Researcher: The target is a DUF4852 domain-containing protein from Rhizobium: MTVFDTKKIYIGLAAACILAGSTLASAAADFSYNALLPVYLKLDRTLMPDDIVDGYMETYRPEVWSRFRDDEFELQEKREETLQILKDAIAAANPDEVFTIQTRFEFGDYNFESEKFDFQPLEEGLYFNVDQCCTSLPRQLKVFFANPKIIDGIPMEKAKAKAFLNARKSSYGTVDRVVLAKVNIRMKEVRSRGEMVAEIQEMQLYDREGRSLIMKLEGAQETAVSQ

The starting design is a nanobody: QVQLQESGGGLVQPGGSLRLSCAASGFTISEYQMNWVRQAPEKGLEWVSAIIAEGIFIYYKDSVKGRFTVSRDNAKNTLYLQMNSLKPEDAAQYYCAKGGPRDRRASDYRGQGTQVTVSS

Predicted complex (target, then binder):
Amino acid sequence: MTVFDTKKIYIGLAAACILAGSTLASAAADFSYNALLPVYLKLDRTLMPDDIVDGYMETYRPEVWSRFRDDEFELQEKREETLQILKDAIAAANPDEVFTIQTRFEFGDYNFESEKFDFQPLEEGLYFNVDQCCTSLPRQLKVFFANPKIIDGIPMEKAKAKAFLNARKSSYGTVDRVVLAKVNIRMKEVRSRGEMVAEIQEMQLYDREGRSLIMKLEGAQETAVSQ
Amino acid sequence: QVQLQESGGGLVQPGGSLRLSCAASGFTISEYQMNWVRQAPEKGLEWVSAIIAEGIFIYYKDSVKGRFTVSRDNAKNTLYLQMNSLKPEDAAQYYCAKGGPRDRRASDYRGQGTQVTVSS
């Protein structure tokens, strides 16, 4: 039985702005173990390809591994093939690749003095995680953030904030505070086995269902794109 | 209406393990941040772990890192905390909670808790 993570990482189709805004990066990479691994391997300064080739073979060439692992002469031939495949994957990896993580967060109360909804979804030490079942490579790739506090509040003028909440209010007076977030990140470094550090480039907030872009948050000032 | 029911606490020796469960109803846990918090006698609430959305974002308090694992089963709408290598300082009433740590309505979105006791 497979033990692995089931990550739902999308390049959102409802986000034509994302496709337009990332034309040069034409579709942010699908955020998965398989998409991250080449970048991880490229950034891990302590990594020797020879040291991991058997784990790579076990993971990505399992029929070859299963058939030949007990015969050291045949295995050596397959190691040489797999080593070249591995080196090519590392060479092709782009360390500046932008990845998009899609998740849901909740915003808090409106602060009337700062004119922002309380929103600090990325706490110090928060990481995201992808798993690969049944591998001697790092089974988990954990991605921490270099700049988690760059997202601090949802700025919104008071009249617009009132209208925004009213549109989310049920007939019972409860407010739906869930937003769908698309977080664009770029890997910066590997800090230890299986642990990467990424820089947040921007965060795009959508309604709960991902149909309407509410706002884009980034290190510079943000502009609401729908209200 | 939102309801959370914790279970799985008990008495364990130092170094032992427990698995806490939190059954949720009235909402879909995969759409919200879910947390484990704890309260020792005469102490405030302490944020222990969190899992956000489909399990992509994870948090652990430093003192439990490597020993505790948060997870969930979306089909059962249930949150779990696997606690290994338990220490006397982990003894507390454990609660699961819905929503971010800055949600001032947290008391409305927290169960009654389950007691973890660690004794030699």

How does it sit on the target?

Modeller: Every structure and effect on binding described here comes from computation rather than experiment. Numbering is sequential along each chain, not by an antibody scheme.

The binder's CDR2 lies along a target strand, with Ile56 and Ile58 making backbone hydrogen bonds and Ile52 and Phe57 covering a hydrophobic patch. In CDR1, Glu31 and Tyr32 reach target Arg208, while the CDR3 arginines pair with target aspartates. Framework residues Trp47 and Tyr60 rest on target Glu123 and Tyr127.

Researcher: Binder Tyr32 lies against target Glu106 and Val178 and hydrogen-bonds to Arg208. True or false: with p.Tyr32Trp, the nanobody no longer binds as well as its parent, the best design so far.

Modeller: True, it is predicted to bind less well. No reliable pose emerges, but tryptophan is bulkier and lacks the hydroxyl, so it may fit poorly or lose the hydrogen bond.

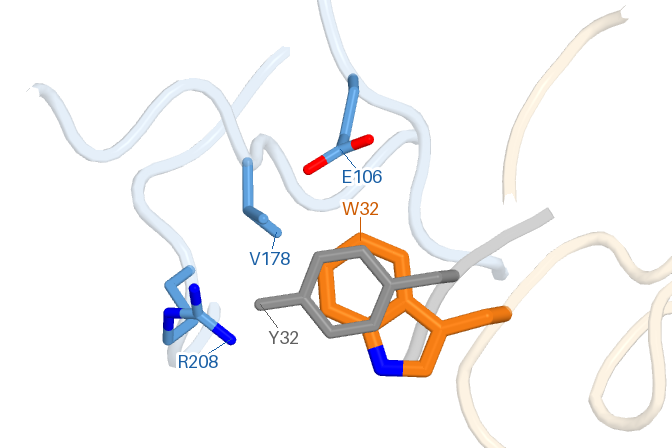
The p.Tyr32Trp substitution, with the old side chain gray, the new one orange, and target Glu106, Val178 and Arg208 blue. In every panel, a dashed line is a polar contact in that particular model; the text counts only contacts that most of the models share.

Researcher: In CDR3, binder Arg104 leans on target Asp109 and forms a salt bridge with it. Would p.Arg104Asn change binding?

Modeller: Yes, the prediction is weaker binding. The new contacts are uncertain, but a short, neutral asparagine cannot make that salt bridge, which probably explains the loss.

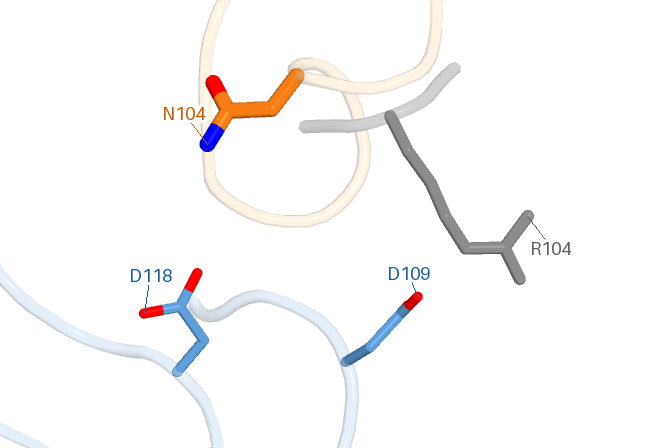
The p.Arg104Asn variant laid onto the parent's pose, beside target Asp109 and Asp118.

Researcher: Binder Glu54, in CDR2, forms a salt bridge with the target's own Arg104. Does p.Glu54Leu strengthen the hold?

Modeller: No, modelled binding gets weaker, and the placement is unclear. Leucine presumably makes a poor neighbour for a positive charge that glutamate can balance.

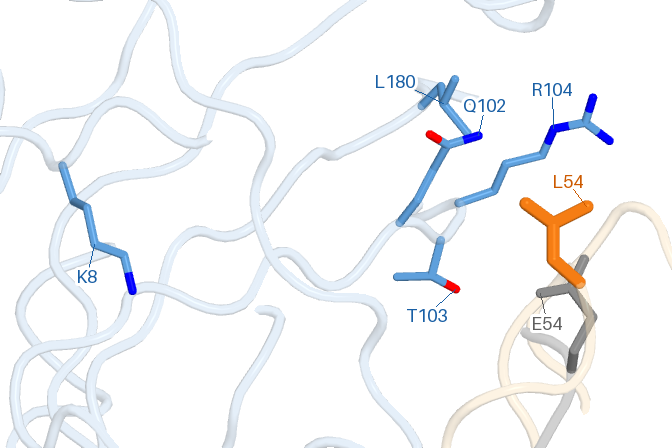
The p.Glu54Leu substitution near target Gln102, Thr103 and Arg104.

Researcher: Binder Arg105, in CDR3, pairs with target Asp109 but sits near the like charge of target Arg177. True or false: with p.Arg105Leu, binding falls short of the parent's.

Modeller: False; it is expected to bind about as well, and the parent stays. Leu105 finds no lasting contact, and binder Arg102 loses its hydrogen bond to target Gln120. Relief from repulsion may offset the lost attractions.

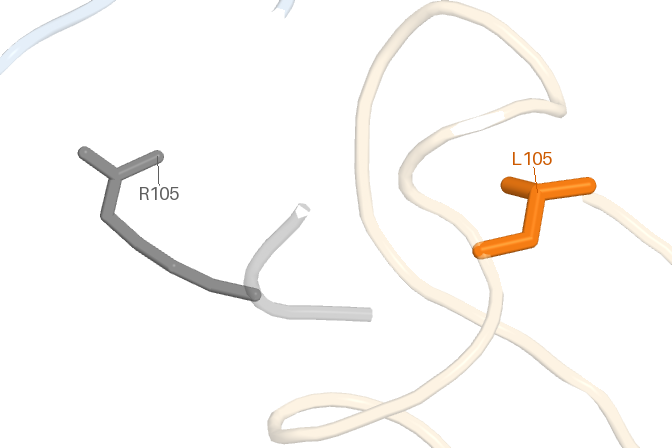
The p.Arg105Leu site, with the parent laid onto the new pose and no target residue close enough to draw.

Researcher: That CDR3 residue, Arg102, also rests against target Gln120 and forms a salt bridge with Asp118. Would p.Arg102Leu bind any differently?

Modeller: Yes, more weakly in the prediction. Without a dependable pose, I can only infer that losing the charge and hydrogen-bond donors is costly on this polar surface.

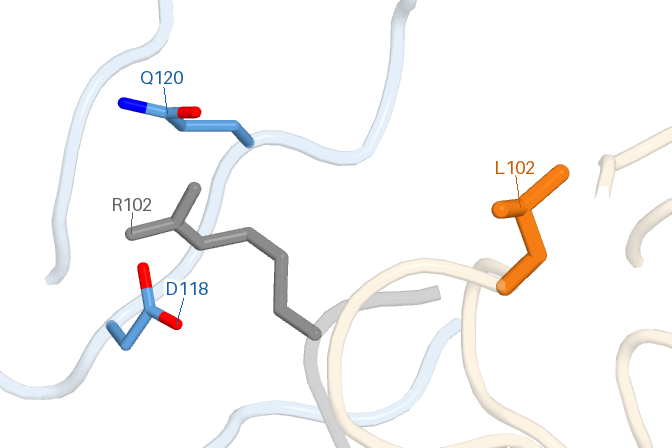
The p.Arg102Leu variant laid onto the parent's pose, beside target Asp118 and Gln120.

Researcher: Binder Ile58, in CDR2, makes a backbone hydrogen bond with target Tyr127 and touches both Tyr127 and Asn129. Does p.Ile58Leu strengthen binding?

Modeller: Yes, predicted binding strengthens, and this becomes the parent. Leu58 keeps the same contacts. Binder Tyr59 now meets target Gly125, while binder Glu54 loses its salt bridge. The contacts don't clearly explain the gain; moving the side chain's branch away from the backbone may let this stretch settle better.

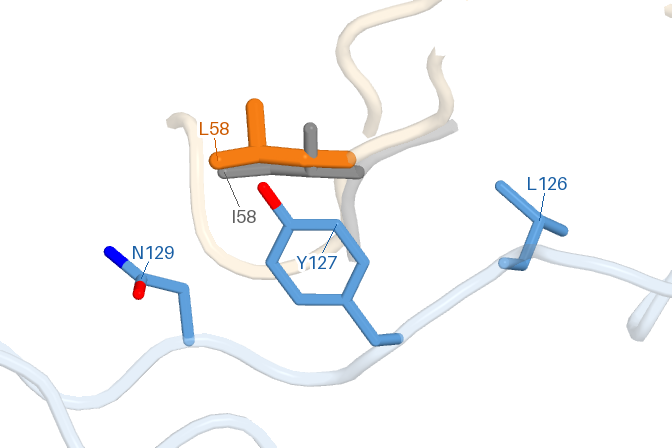
The p.Ile58Leu substitution beside target Leu126, Tyr127 and Asn129.

Researcher: The next step returns to binder Arg104, paired with target Asp109. True or false: with p.Arg104Lys, the nanobody no longer binds as well.

Modeller: True, computed binding is weaker. Lys104 has no stable target contact, and binder Ala53 loses a contact with target Thr103. Charge alone seems insufficient; arginine's longer reach and flat guanidinium group may suit the aspartate better.

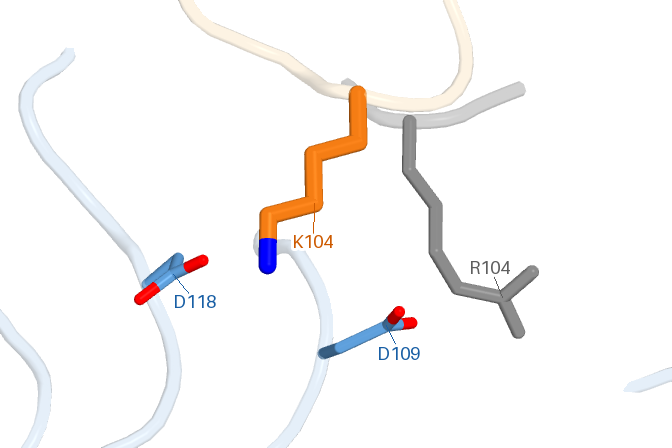
The p.Arg104Lys substitution with target Asp109 and Asp118.

Researcher: Binder Tyr32 contacts target Glu106, Val178 and Arg208, and binder Arg102 contacts target Asp118 and Gln120. Would p.Tyr32Thr together with p.Arg102Gly alter binding?

Modeller: Yes, it is predicted to be far weaker, with no trustworthy pose. The pair removes an aromatic ring from CDR1 and a charge from CDR3, and glycine may loosen that loop. Their separate shares of the loss are unknown.

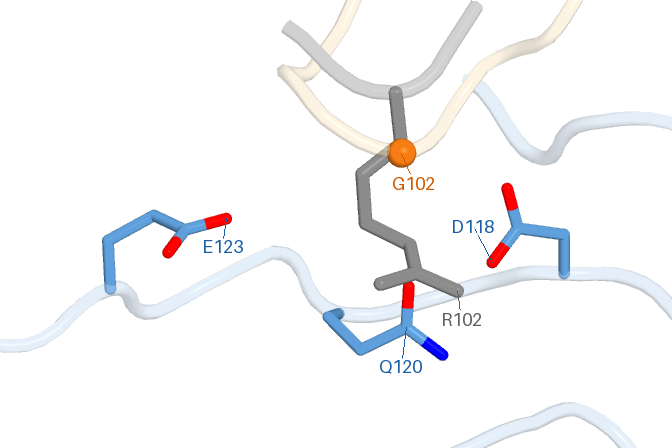
The p.Arg102Gly substitution near target Asp118, Gln120 and Glu123.

Researcher: Binder Gly99, in CDR3, only grazes target Glu106. Does p.Gly99His tighten the hold?

Modeller: No, modelled binding gets far weaker, and the binder cannot be placed with confidence. There may be no room for a ring here, or the loop may need a backbone shape that favors glycine.

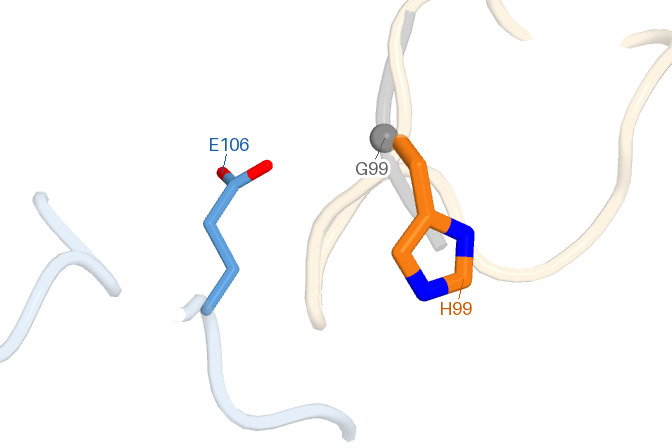
The p.Gly99His variant laid onto the parent's pose, beside target Glu106.

Researcher: In CDR2, binder Ile56 touches target Phe128 and bonds to the backbone of Asn129. Binder Phe57 sits among target Ile101, Thr103, Phe105, Leu122, Phe128 and Phe145. True or false: with p.Ile56Thr and p.Phe57Leu, binding falls below the parent's.

Modeller: False; it is predicted to bind better, and both substitutions carry forward. Thr56 keeps the backbone bond but leaves target Phe128, while Leu57 nestles against target Phe105, Leu126, Tyr127 and Phe128. Binder Ala53 shifts from target Thr103 to Arg104, and binder Glu54 touches target Thr103 and regains its salt bridge. Smaller side chains may let CDR2 seat better, though neither substitution can be credited alone.

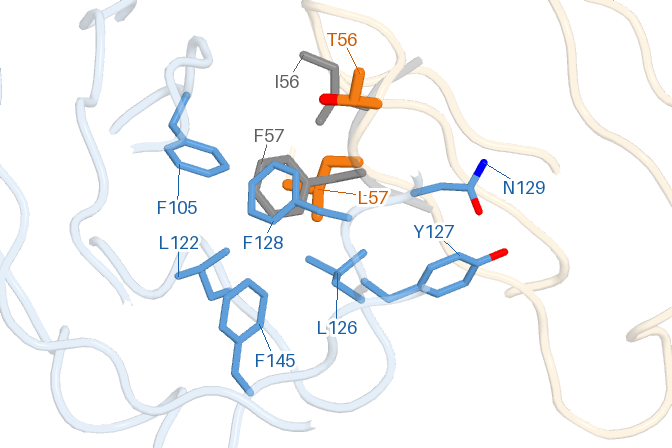
The p.Ile56Thr and p.Phe57Leu substitutions among target residues including Phe105, Leu126, Tyr127, Phe128 and Asn129.

Researcher: Binder Gly100, in CDR3, has no consistent contact with the target. Would p.Gly100Pro make any difference?

Modeller: Yes, computed binding is stronger, making this the new parent. Pro100 rests on target Glu106, and binder Arg105 now lies against target Arg177. Binder Asp103 is no longer near the like charge of target Glu106, although binder Pro101 and Arg102 lose their packing against target Glu123 and Gln120, respectively. Proline plausibly helps by adding contact surface and stiffening the loop in a useful shape.

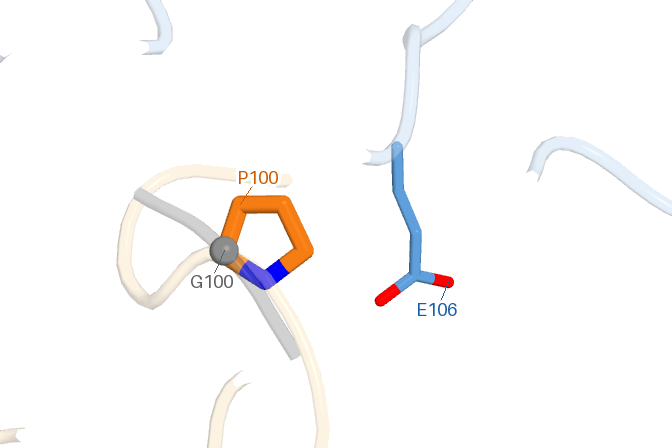
The p.Gly100Pro substitution beside target Glu106.

Researcher: Binder Ile52, in CDR2, presses against target Phe105 and Leu126. Does p.Ile52Ala improve binding?

Modeller: No, predicted binding gets far weaker. Ala52 merely brushes target Thr103. Its methyl group is probably too short to cover the hydrophobic patch.

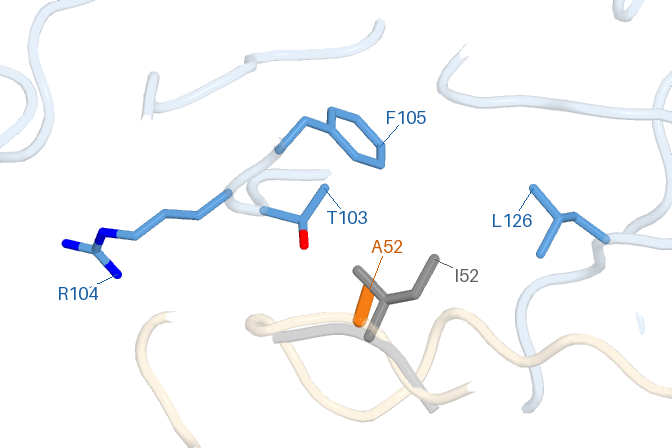
The p.Ile52Ala substitution with target Thr103, Arg104, Phe105 and Leu126.

Researcher: Binder Arg104 still lies against target Asp109 in a salt bridge. True or false: on the present parent, p.Arg104Lys weakens binding.

Modeller: True, it is expected to bind less well. Lys104 makes only glancing contact with target Asp109, so the preference for arginine apparently survives the changes to CDR2 and CDR3.

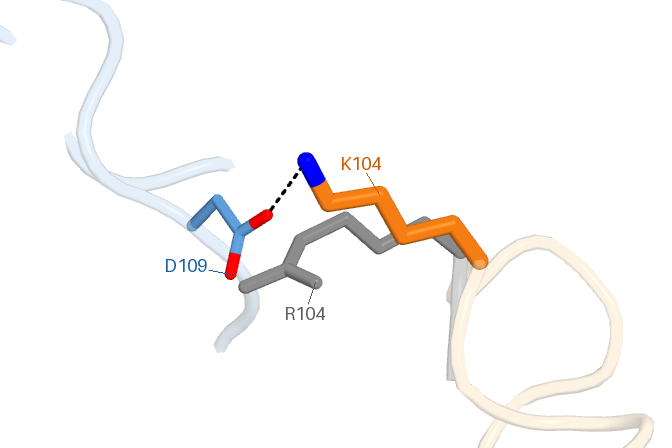
The p.Arg104Lys substitution beside target Asp109.

Researcher: Binder Leu57 sits against target Phe105, Leu126, Tyr127 and Phe128. Would p.Leu57Asp bind any differently from the parent?

Modeller: Yes, it is predicted to bind far more weakly, with no convincing pose. Burying a carboxylate among hydrophobic side chains would strip away its water without supplying a partner charge, the likely cause.

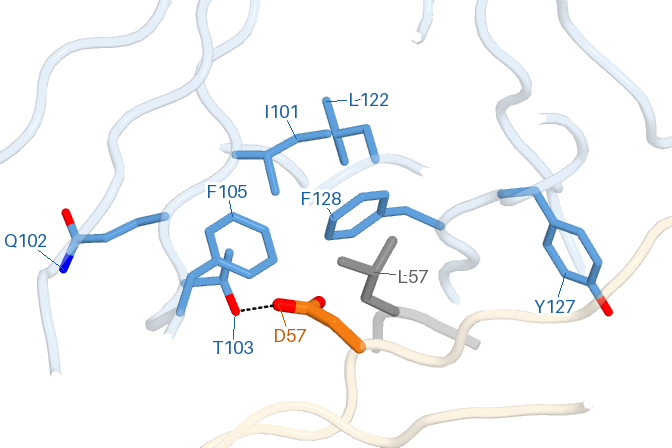
The p.Leu57Asp substitution near target Phe105, Leu122, Tyr127 and Phe128.

Researcher: The next step again starts with binder Leu57 on that hydrophobic patch and binder Arg104 holding target Asp109. Does p.Leu57Met with p.Arg104Lys strengthen the hold?

Modeller: No, modelled binding gets weaker. Met57 stays on the patch, trading target Tyr127 for Leu122, and here Lys104 does form the salt bridge. The lysine alone gives a comparable setback, so there is no clear sign that methionine either helps or harms.

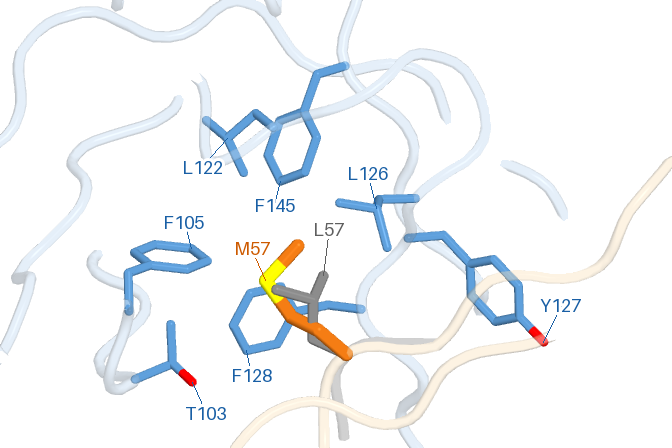
The p.Leu57Met substitution near target Phe105, Leu122, Leu126 and Phe128.

Researcher: Binder Leu58 bonds to the backbone of target Tyr127 and touches Tyr127 and Asn129; binder Arg104 pairs with target Asp109. True or false: with p.Leu58Ile and p.Arg104Lys, the nanobody no longer binds as well.

Modeller: True, computed binding is far weaker. Both positions keep their contacts, so those don't explain it. The drop exceeds that from lysine alone, suggesting that isoleucine adds a cost, in line with leucine's earlier advantage.

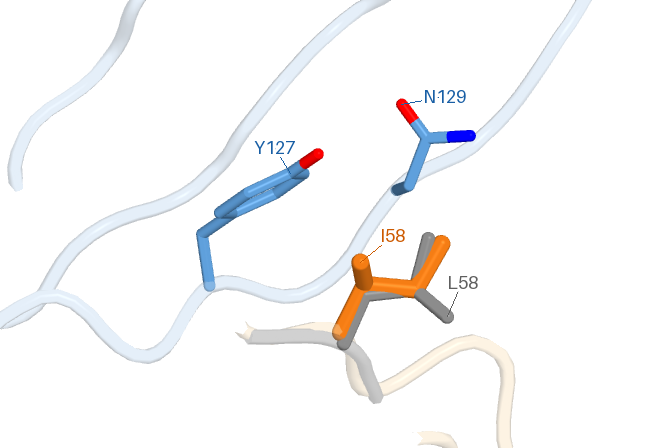
The p.Leu58Ile substitution beside target Tyr127 and Asn129.

Researcher: Binder Arg102 now forms its salt bridge with target Glu123. Would p.Arg102Lys change binding?

Modeller: No, the prediction is essentially unchanged, and the parent stays. Lys102 makes the same salt bridge, so either positive side chain seems to serve here.

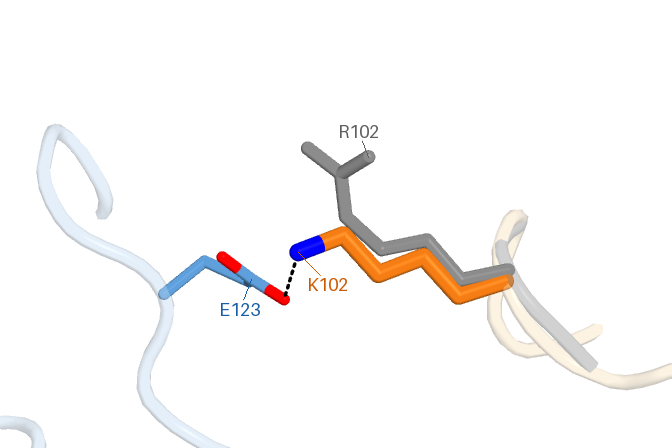
The p.Arg102Lys substitution beside target Glu123.

Researcher: Which design comes out best overall?

Modeller: The one carrying p.Ile56Thr, p.Phe57Leu, p.Ile58Leu and p.Gly100Pro. It is predicted to bind far better than the start, with a confidently modelled interface. Its sequence is: QVQLQESGGGLVQPGGSLRLSCAASGFTISEYQMNWVRQAPEKGLEWVSAIIAEGTLLYYKDSVKGRFTVSRDNAKNTLYLQMNSLKPEDAAQYYCAKGPPRDRRASDYRGQGTQVTVSS

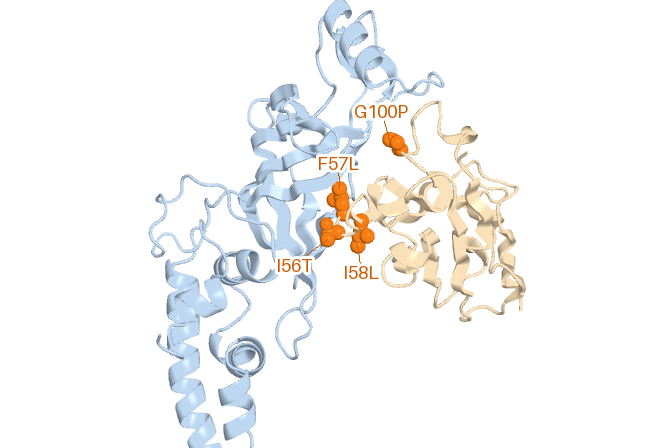
The final complex, with the target pale blue, the binder pale orange, and side chains that differ from the start as orange spheres.

Researcher: What does this target want from a binder?

Modeller: The predictions favor a CDR2 that pairs its backbone with target Tyr127 and Asn129 and covers the patch around Phe105, Leu126 and Phe128 with medium-sized hydrophobic side chains. On the binder, that means Ile52, Leu58, and Leu57 together with Thr56.

Around that core they favor binder Glu54 opposite target Arg104, binder Tyr32 and Pro100 against target Glu106, and a positive CDR3 facing the target's acidic residues. Binder position 104 does best with arginine, position 102 accepts arginine or lysine, and position 105 tolerates leucine.

They argue against alanine at binder position 52, aspartate at 57, histidine at 99, tryptophan at 32, and removing the charge at 54, 102 or 104.